The target is a DUF6455 domain-containing protein from Azospirillum, and the sequence used here may be just one domain of it. The site considered is almost entirely helical, with both nonpolar and charged side chains.

Target sequence: MEARVDQIEQRALNMPRMMRRLGVDSEAAYGCGLGLMIARAARRCSQCRTVETCTAWLGRPAADTAHRDFCPNAELFERLAG

The binder is an antibody Fv made of a heavy variable domain, VH, and a light one, VL.

Starting design: VH: QVQLQESGPGLVKPSETLSLTCTVSGGSISLIVYYWGWIRQPPGKGLEWIGSILAKVFPNYNPSLKSRVTISVDTSKNQFSLKMNSMTAADTAVYYCARAIFEDEDDSGDSFKFYFDYWGQGTLVTVSS VL: QSALTQPPSVSGAPGQRVAISCTGSSANISDSNYVHWYQQLPRTAPKLLIYGKDQRPSGVPDRFSGSQSGTSASLVITGLQPEDEADYFCQSLDYNSFRPVFGTGTKVTVL

Co-folded model of the target and the binder:
Amino acid sequence: MEARVDQIEQRALNMPRMMRRLGVDSEAAYGCGLGLMIARAARRCSQCRTVETCTAWLGRPAADTAHRDFCPNAELFERLAG
Amino acid sequence: QVQLQESGPGLVKPSETLSLTCTVSGGSISLIVYYWGWIRQPPGKGLEWIGSILAKVFPNYNPSLKSRVTISVDTSKNQFSLKMNSMTAADTAVYYCARAIFEDEDDSGDSFKFYFDYWGQGTLVTVSS
Amino acid sequence: QSALTQPPSVSGAPGQRVAISCTGSSANISDSNYVHWYQQLPRTAPKLLIYGKDQRPSGVPDRFSGSQSGTSASLVITGLQPEDEADYFCQSLDYNSFRPVFGTGTKVTVL
């Protein structure tokens, strides 16, 4: 299945897009001393089993709360956003 | 086997901008778990972390240098770069690129490691009028 | 800017044991915040020697060992050999800023 290399790269693209869509400011997070939480979020995303679902959700123009059903970082990103 | 190689000018005039590039081979710069960093060493002195970048969009910089440093990633070339403005003689050093890994030690996330497992050969940058 | 503190130099004859200390604040070294070590041979880049306080990467001889307790870490070289003559740096992560912090460096001299 050739998708394994594409899935690894897609996970790397999806995490910043998820954070942006959920309103997380990555520069502000480092300024607030939350670098460890970002590092843990990246490890969770690197092992995510729902990359196709995440990609499809990010492809839609209107946000909803369906990310809570598939994203291992949903709770963390919502806390970081506000 | 992952290899890193610095490239850029060896001589920079005072007040000018340093631009260095690190080329990564034997591995992908796109992997989200790796940090891509720059570290410098003035002649005969210790190591100073300049900054690192995660997933091309999460840079973190040494506070003493932050106002004049930018780290960026070019995934199409498998490269990352350092720009440092307003160079002075105090910036003369060997500049290294390196890859860092973050690891949790247990399930609680209460213990961790952050270390540089691969380093470039280093490039001497001299700031001289 | 705080750095981890190391002795500037240690020396030993071939076959002897030397130890290098590394100390820092509780934000830099703790039971949850591990120290790593790098060897820098003359005119070369640093190379990872010990990570996670006591783990050796493949290719590092078992005469190199690390330990850590409280706010201090130690690198021990047993059976000292001429090729061990190098600079050694410890490194940890500042917990509050997520910033790598290097030690001041120790030159090992083989007599």

Numbering runs sequentially along each chain rather than following an antibody scheme, and binder residues carry a VH or VL label. All structures and binding changes here are computed, and none is measured in the lab. Each round makes a mutation in the incumbent, the best design so far. The first incumbent is the starting design, which cannot be placed on the target with confidence.

## Round 1: VH Phe102Trp

The complex with the binder bearing VH Phe102Trp, in CDR-H3, is predicted to be looser than with the incumbent. Tryptophan offers a larger aromatic surface, but neither version has a reliable pose, so contacts cannot explain the decline. The starting design stays.

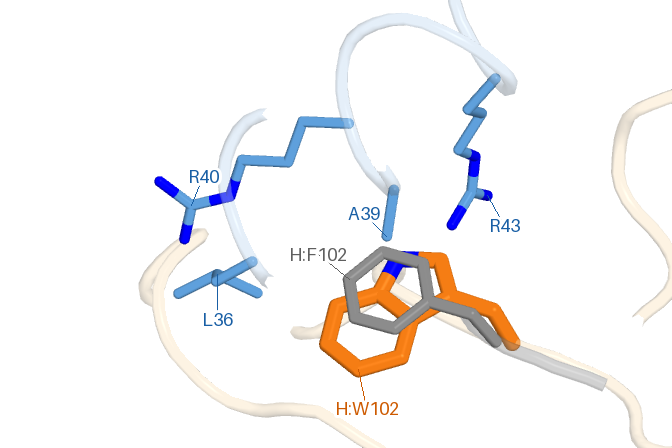
VH Phe102Trp with target Leu36, Ala39, Arg40 and Arg43, showing the old side chain in gray, the new one in orange and the target's residues in blue. Each close-up shows one of several predicted models, with close polar atoms joined by dashes; the discussion ignores those that don't recur across predictions.

## Round 2: VH Phe112Tyr

For VH Phe112Tyr, also in CDR-H3, the predicted binding outlook is about neutral. The mutation adds a hydroxyl to the ring, and the tyrosine rests against target Leu36. The phenylalanine has no dependable pose for comparison, so we cannot say that this contact is new. The mutation is not kept.

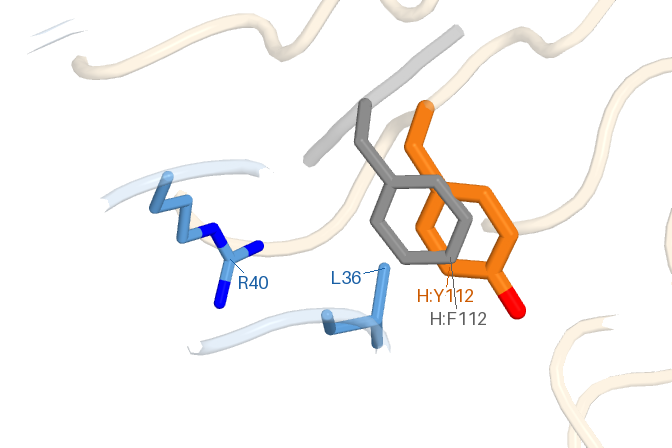
VH Phe112Tyr with target Leu36 and Arg40.

## Round 3: VH Glu103Tyr

Computed against the incumbent, VH Glu103Tyr comes out roughly flat for binding. Trading a carboxylate for an aromatic ring is a substantial chemical change in CDR-H3, yet the binder's placement is uncertain both before and after. There are no trustworthy contacts to interpret, and the glutamate stays.

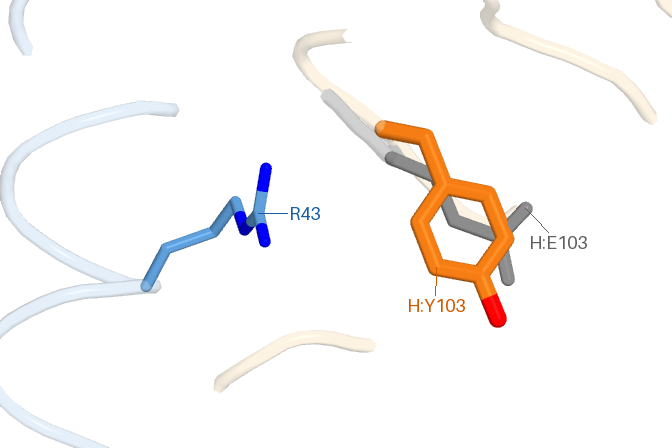
VH Glu103Tyr with target Arg43.

## Round 4: VH Ile32Leu

In silico, VH Ile32Leu should raise affinity for the target. Where the incumbent has no settled pose, this variant places its CDR-H1 leucine against target Ala12, Met15, Ala42, Cys45 and Ser46.

These residues come from two separate stretches of the target sequence, and most have small side chains that leave room for a visiting hydrophobic group. Leucine and isoleucine are isomers, but leucine branches one carbon farther from the backbone. A reasonable inference is that this shape fits the patch better. The variant becomes the incumbent.

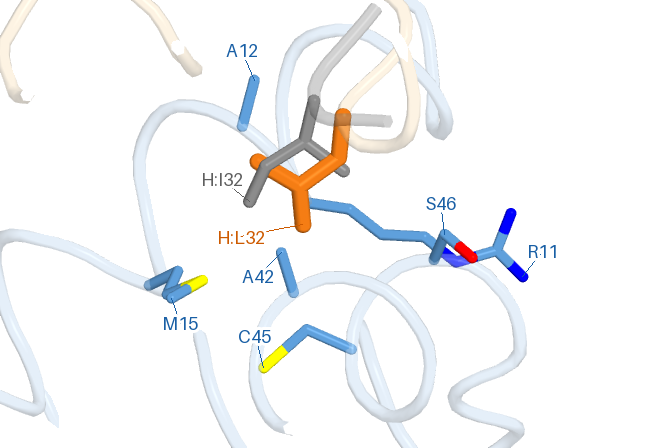
VH Ile32Leu with target Arg11, Ala12, Met15, Ala42, Cys45 and Ser46.

## Round 5: VH Phe102Tyr

VH Phe102Tyr is predicted to be an essentially affinity-neutral change. With a pose now available, we can see the phenylalanine lying against target Leu36, Ala39, Arg40 and Arg43. Arginine suits such a neighbor, since its long aliphatic stem and flat tip can both pack on a ring.

Tyrosine keeps these contacts except the one with target Arg40, and VH Asp104 also stops packing against that arginine. The hydroxyl appears to be tolerated without adding anything, so phenylalanine remains.

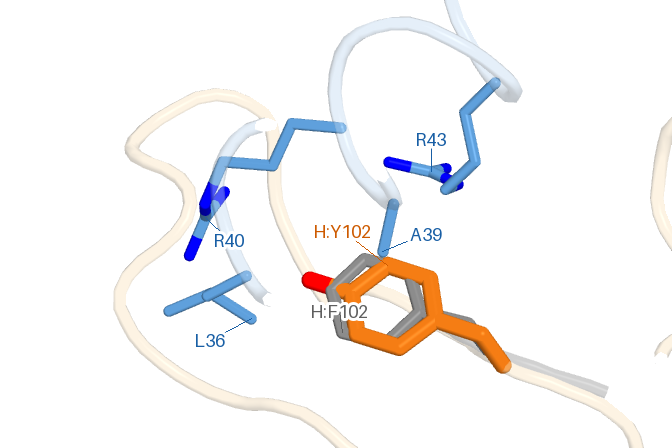
VH Phe102Tyr with target Leu36, Ala39, Arg40 and Arg43.

## Round 6: VH Phe112Tyr

When VH Phe112Tyr is tried on the new incumbent, modelled engagement of the target persists almost unchanged. This time the comparison is direct: both rings touch target Leu36. Elsewhere, VH Phe58 loses contact with target Met15, at no evident cost. The ring shared by the two residues seems sufficient here, and the incumbent stands.

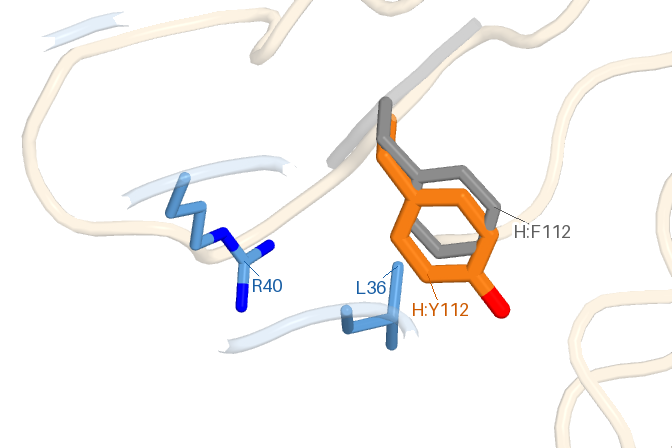
VH Phe112Tyr in the VH Leu32 background, with target Leu36 and Arg40.

## Round 7: VH Asn60Gln

The complex bearing VH Asn60Gln is predicted to be about as tight as the incumbent's. This CDR-H2 amide leans on target Tyr30, and it still does when lengthened by a methylene. VH Phe102 slips away from target Arg43, but the extra reach finds no new partner. Asparagine is retained.

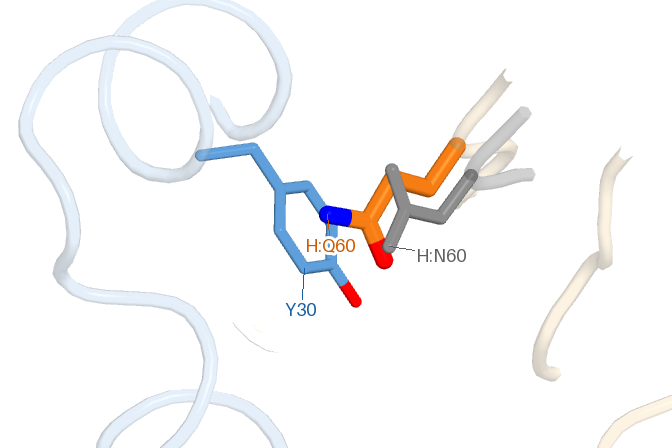
VH Asn60Gln with target Tyr30.

## Round 8: VH Ser30Leu

The computed binding outlook for VH Ser30Leu is positive. The serine, in CDR-H1, sits against target Glu9, whereas the leucine reaches target Ala12 and Leu13. Meanwhile VH Ser28 gains a hydrogen bond to target Glu9, and VH Leu54 loses touch with target Ala42.

The new arrangement is well matched chemically: a hydrocarbon side chain covers a nonpolar part of the helix, while a hydroxyl-bearing neighbor attends to the glutamate. Both effects may contribute, and this round cannot separate them. The mutation is carried forward.

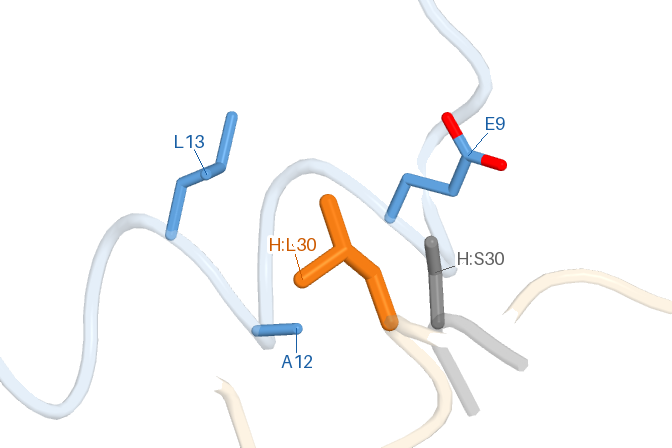
VH Ser30Leu with target Glu9, Ala12 and Leu13.

## Round 9: VH Leu31Asp

Computed against the incumbent, VH Leu31Asp is strongly positive for binding. Both the old leucine and the new aspartate contact target Ile8, and the only addition is that VH Leu30 now also packs against target Glu9.

So small a difference in contacts does not explain so large a gain, and aspartate is no obvious partner for isoleucine. A short, charged side chain may suit a partly exposed position or favor a useful CDR-H1 conformation, but these are conjectures. The variant becomes the incumbent.

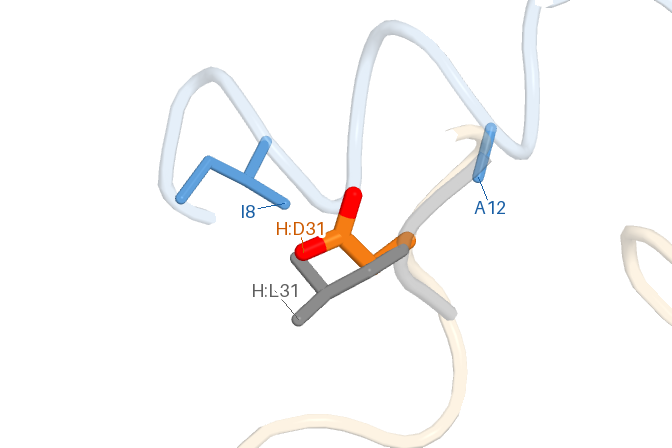
VH Leu31Asp with target Ile8 and Ala12.

## Round 10: VH Val57Phe

In silico, VH Val57Phe should increase affinity. Valine at this CDR-H2 position touches only target Pro16, while phenylalanine spans both Pro16 and Leu13. VH Leu54 regains target Ala42, although VH Ser28 stops packing against target Glu9 and VH Leu32 leaves target Ser46.

Aromatic rings pack well against proline, and target Leu13 is already a partner of VH Leu30. The larger side chain plausibly joins the two CDRs into a more continuous hydrophobic surface. It is adopted.

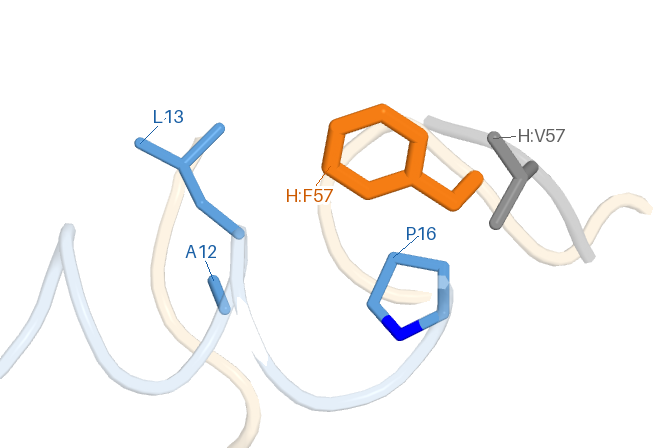
VH Val57Phe with target Ala12, Leu13 and Pro16.

## Round 11: VH Leu54Trp

VH Leu54Trp is predicted to be a sharply affinity-reducing change. The CDR-H2 leucine touches just target Ala42, and the tryptophan extends to target Met15, Met19 and Ile38 as well. VH Phe58 gains packing and a backbone hydrogen bond with target Tyr30, and VH Ser28 packs on target Glu9 again.

However, VH Leu30 and VH Phe57 both lose target Leu13, and VH Phe58 loses target Met15. The bulky indole probably makes room for itself by displacing its neighbors. A residue can gain contacts while the interface as a whole suffers. Leucine stays.

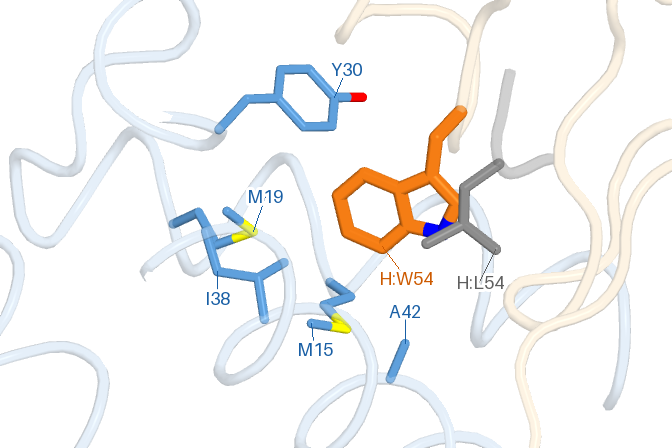
VH Leu54Trp with target Met15, Met19, Tyr30, Ile38 and Ala42.

## Round 12: VH Leu54Pro

With VH Leu54Pro, modelled engagement of the target wanes. Proline gives up target Ala42 and only grazes target Tyr30. VH Phe57 loses target Leu13 and picks up Met19, while VH Phe58 comes off target Met15 and Pro16. Renewed packing of VH Ser28 on target Glu9 and of VH Leu32 on target Ser46 does not compensate.

Proline is shorter than leucine and also constrains the backbone. Since both replacements disturb the neighboring phenylalanines, VH Leu54 seems to matter for positioning CDR-H2, beyond its own modest contact. The incumbent is unchanged.

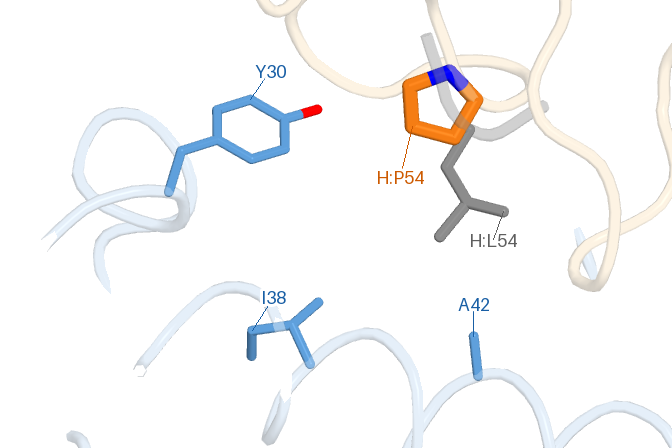
VH Leu54Pro with target Tyr30, Ile38 and Ala42.

## Round 13: VH Asp104Glu

The complex bearing VH Asp104Glu is expected to be little different in strength from the incumbent's. The CDR-H3 aspartate forms a salt bridge with target Arg40. Glutamate preserves it and adds some packing against the same arginine, whose flexibility presumably accommodates either length. Aspartate is kept.

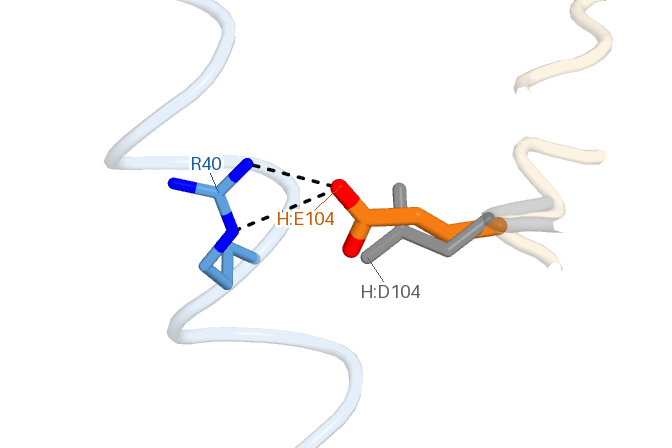
VH Asp104Glu with target Arg40.

## Round 14: VH Gly109Asn

The predicted binding outlook for VH Gly109Asn is close to neutral. The glycine, in CDR-H3, makes a backbone hydrogen bond to target Arg40, while asparagine has no lasting contact with the target. VH Phe102 also loses target Arg43. Neither interaction appears essential, but the mutation brings no benefit and is dropped.

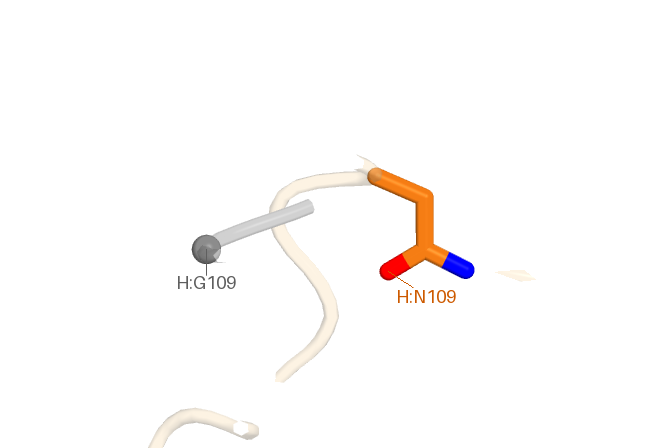
VH Gly109Asn, with the old binder laid onto the new pose and no target residue near enough to draw.

## Round 15: VH Ser111Gln

Computed against the incumbent, VH Ser111Gln leaves binding about level. Neither the serine nor the longer glutamine holds a consistent contact with the target. Exchanging polar residues in this part of CDR-H3 probably changes little that the target encounters, and serine remains.

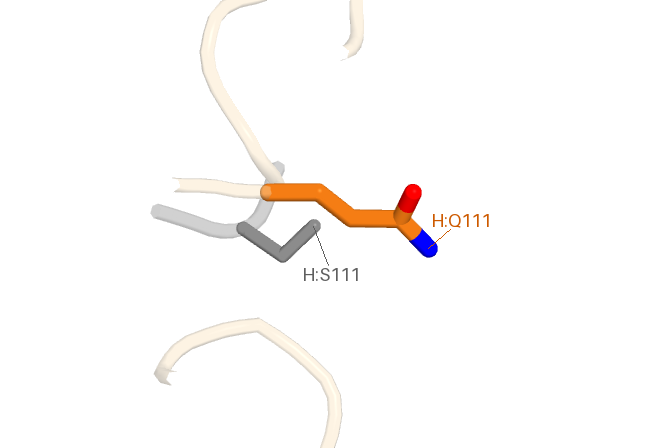
VH Ser111Gln, with no target residue near enough to draw.

## Round 16: VH Gly109Lys

In silico, VH Gly109Lys should not appreciably alter affinity. Like asparagine, lysine forfeits the backbone hydrogen bond to target Arg40 and finds no stable partner. Two different side chains now suggest that this bond is dispensable, perhaps because it is exposed to competing water. Glycine stays.

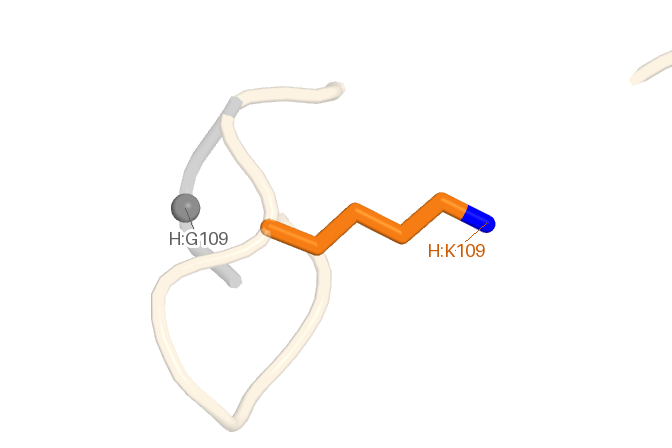
VH Gly109Lys, with no target residue close enough to be shown.

## Round 17: VH Leu30Gly

VH Leu30Gly is predicted to be an affinity-reducing change. Leucine covers target Glu9, Ala12 and Leu13, whereas glycine merely brushes Ala12. The hydrogen bond from VH Ser28 to target Glu9 disappears, as does the contact between VL Tyr95 and target Leu36.

This complements round 8. Serine and glycine both fare worse than leucine, which supports the inference that the position needs enough hydrophobic bulk to reach target Leu13. Leucine is retained.

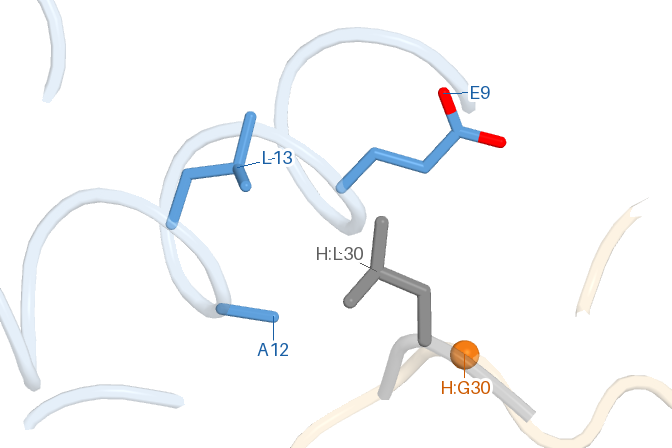
VH Leu30Gly with target Glu9, Ala12 and Leu13.

## Round 18: VL Phe98Tyr

Modelled engagement of the target holds roughly steady with VL Phe98Tyr. The CDR-L3 phenylalanine lies on target Gly35, Leu36 and Ala39, where the glycine lets a ring approach the helix closely. Tyrosine exchanges target Ala39 for Tyr30, and VH Phe102 loses target Arg43. The trade appears even, so the incumbent stands.

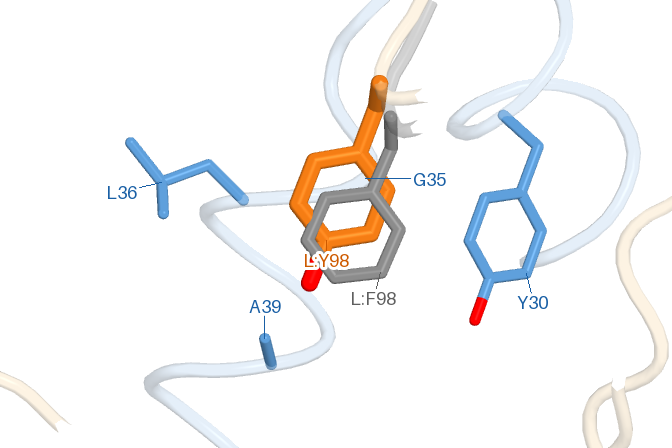
VL Phe98Tyr with target Tyr30, Gly35, Leu36 and Ala39.

## The resulting design

The best design overall carries VH Ser30Leu + Leu31Asp + Ile32Leu + Val57Phe. It is predicted to bind far better than the starting design, and its modelled interface is confident.

Final design: VH: QVQLQESGPGLVKPSETLSLTCTVSGGSILDLVYYWGWIRQPPGKGLEWIGSILAKFFPNYNPSLKSRVTISVDTSKNQFSLKMNSMTAADTAVYYCARAIFEDEDDSGDSFKFYFDYWGQGTLVTVSS VL: QSALTQPPSVSGAPGQRVAISCTGSSANISDSNYVHWYQQLPRTAPKLLIYGKDQRPSGVPDRFSGSQSGTSASLVITGLQPEDEADYFCQSLDYNSFRPVFGTGTKVTVL

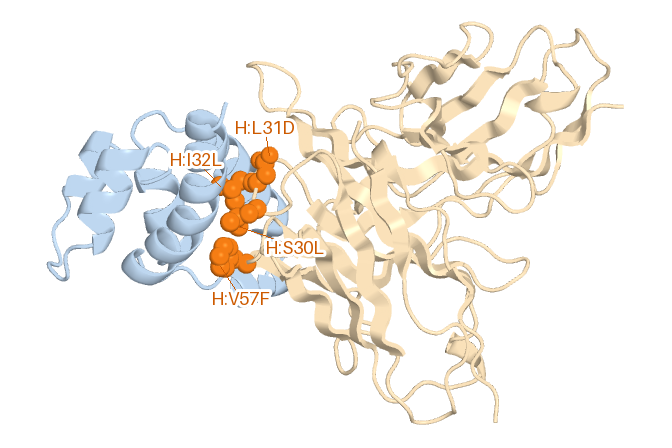
The whole final complex, with the target in pale blue, the binder in pale orange and the side chains that differ from the start as orange spheres.

## What this target wants from a binder

The predictions favor well-fitted hydrophobic packing from CDR-H1 and CDR-H2. Leucine at VH 32 sits among target Arg11, Ala12, Met15, Ala42 and Cys45. Leucine at VH 30 and phenylalanine at VH 57 share target Leu13, with VH Phe58 continuing across target Met15, Pro16, Met19 and Ser26. Alongside, VH Ser28 hydrogen-bonds to target Glu9, and aspartate is strongly preferred to leucine at VH 31, for reasons the contacts leave open.

Around target Leu36, the modelled interface uses aromatic rings at VH 102, VH 112, VL 95 and VL 98, and tyrosine does about as well as phenylalanine wherever that swap is tried. Either acid at VH 104 pairs with target Arg40, and either amide at VH 60 meets target Tyr30. The substitutions tried at VH 109 and VH 111 make little difference.

The predictions argue against shrinking VH Leu30 and against replacing VH Leu54 with tryptophan or proline, all of which cost packing on target Leu13. Tryptophan at VH 102 is also disfavored, though it is tested only before a reliable pose emerges.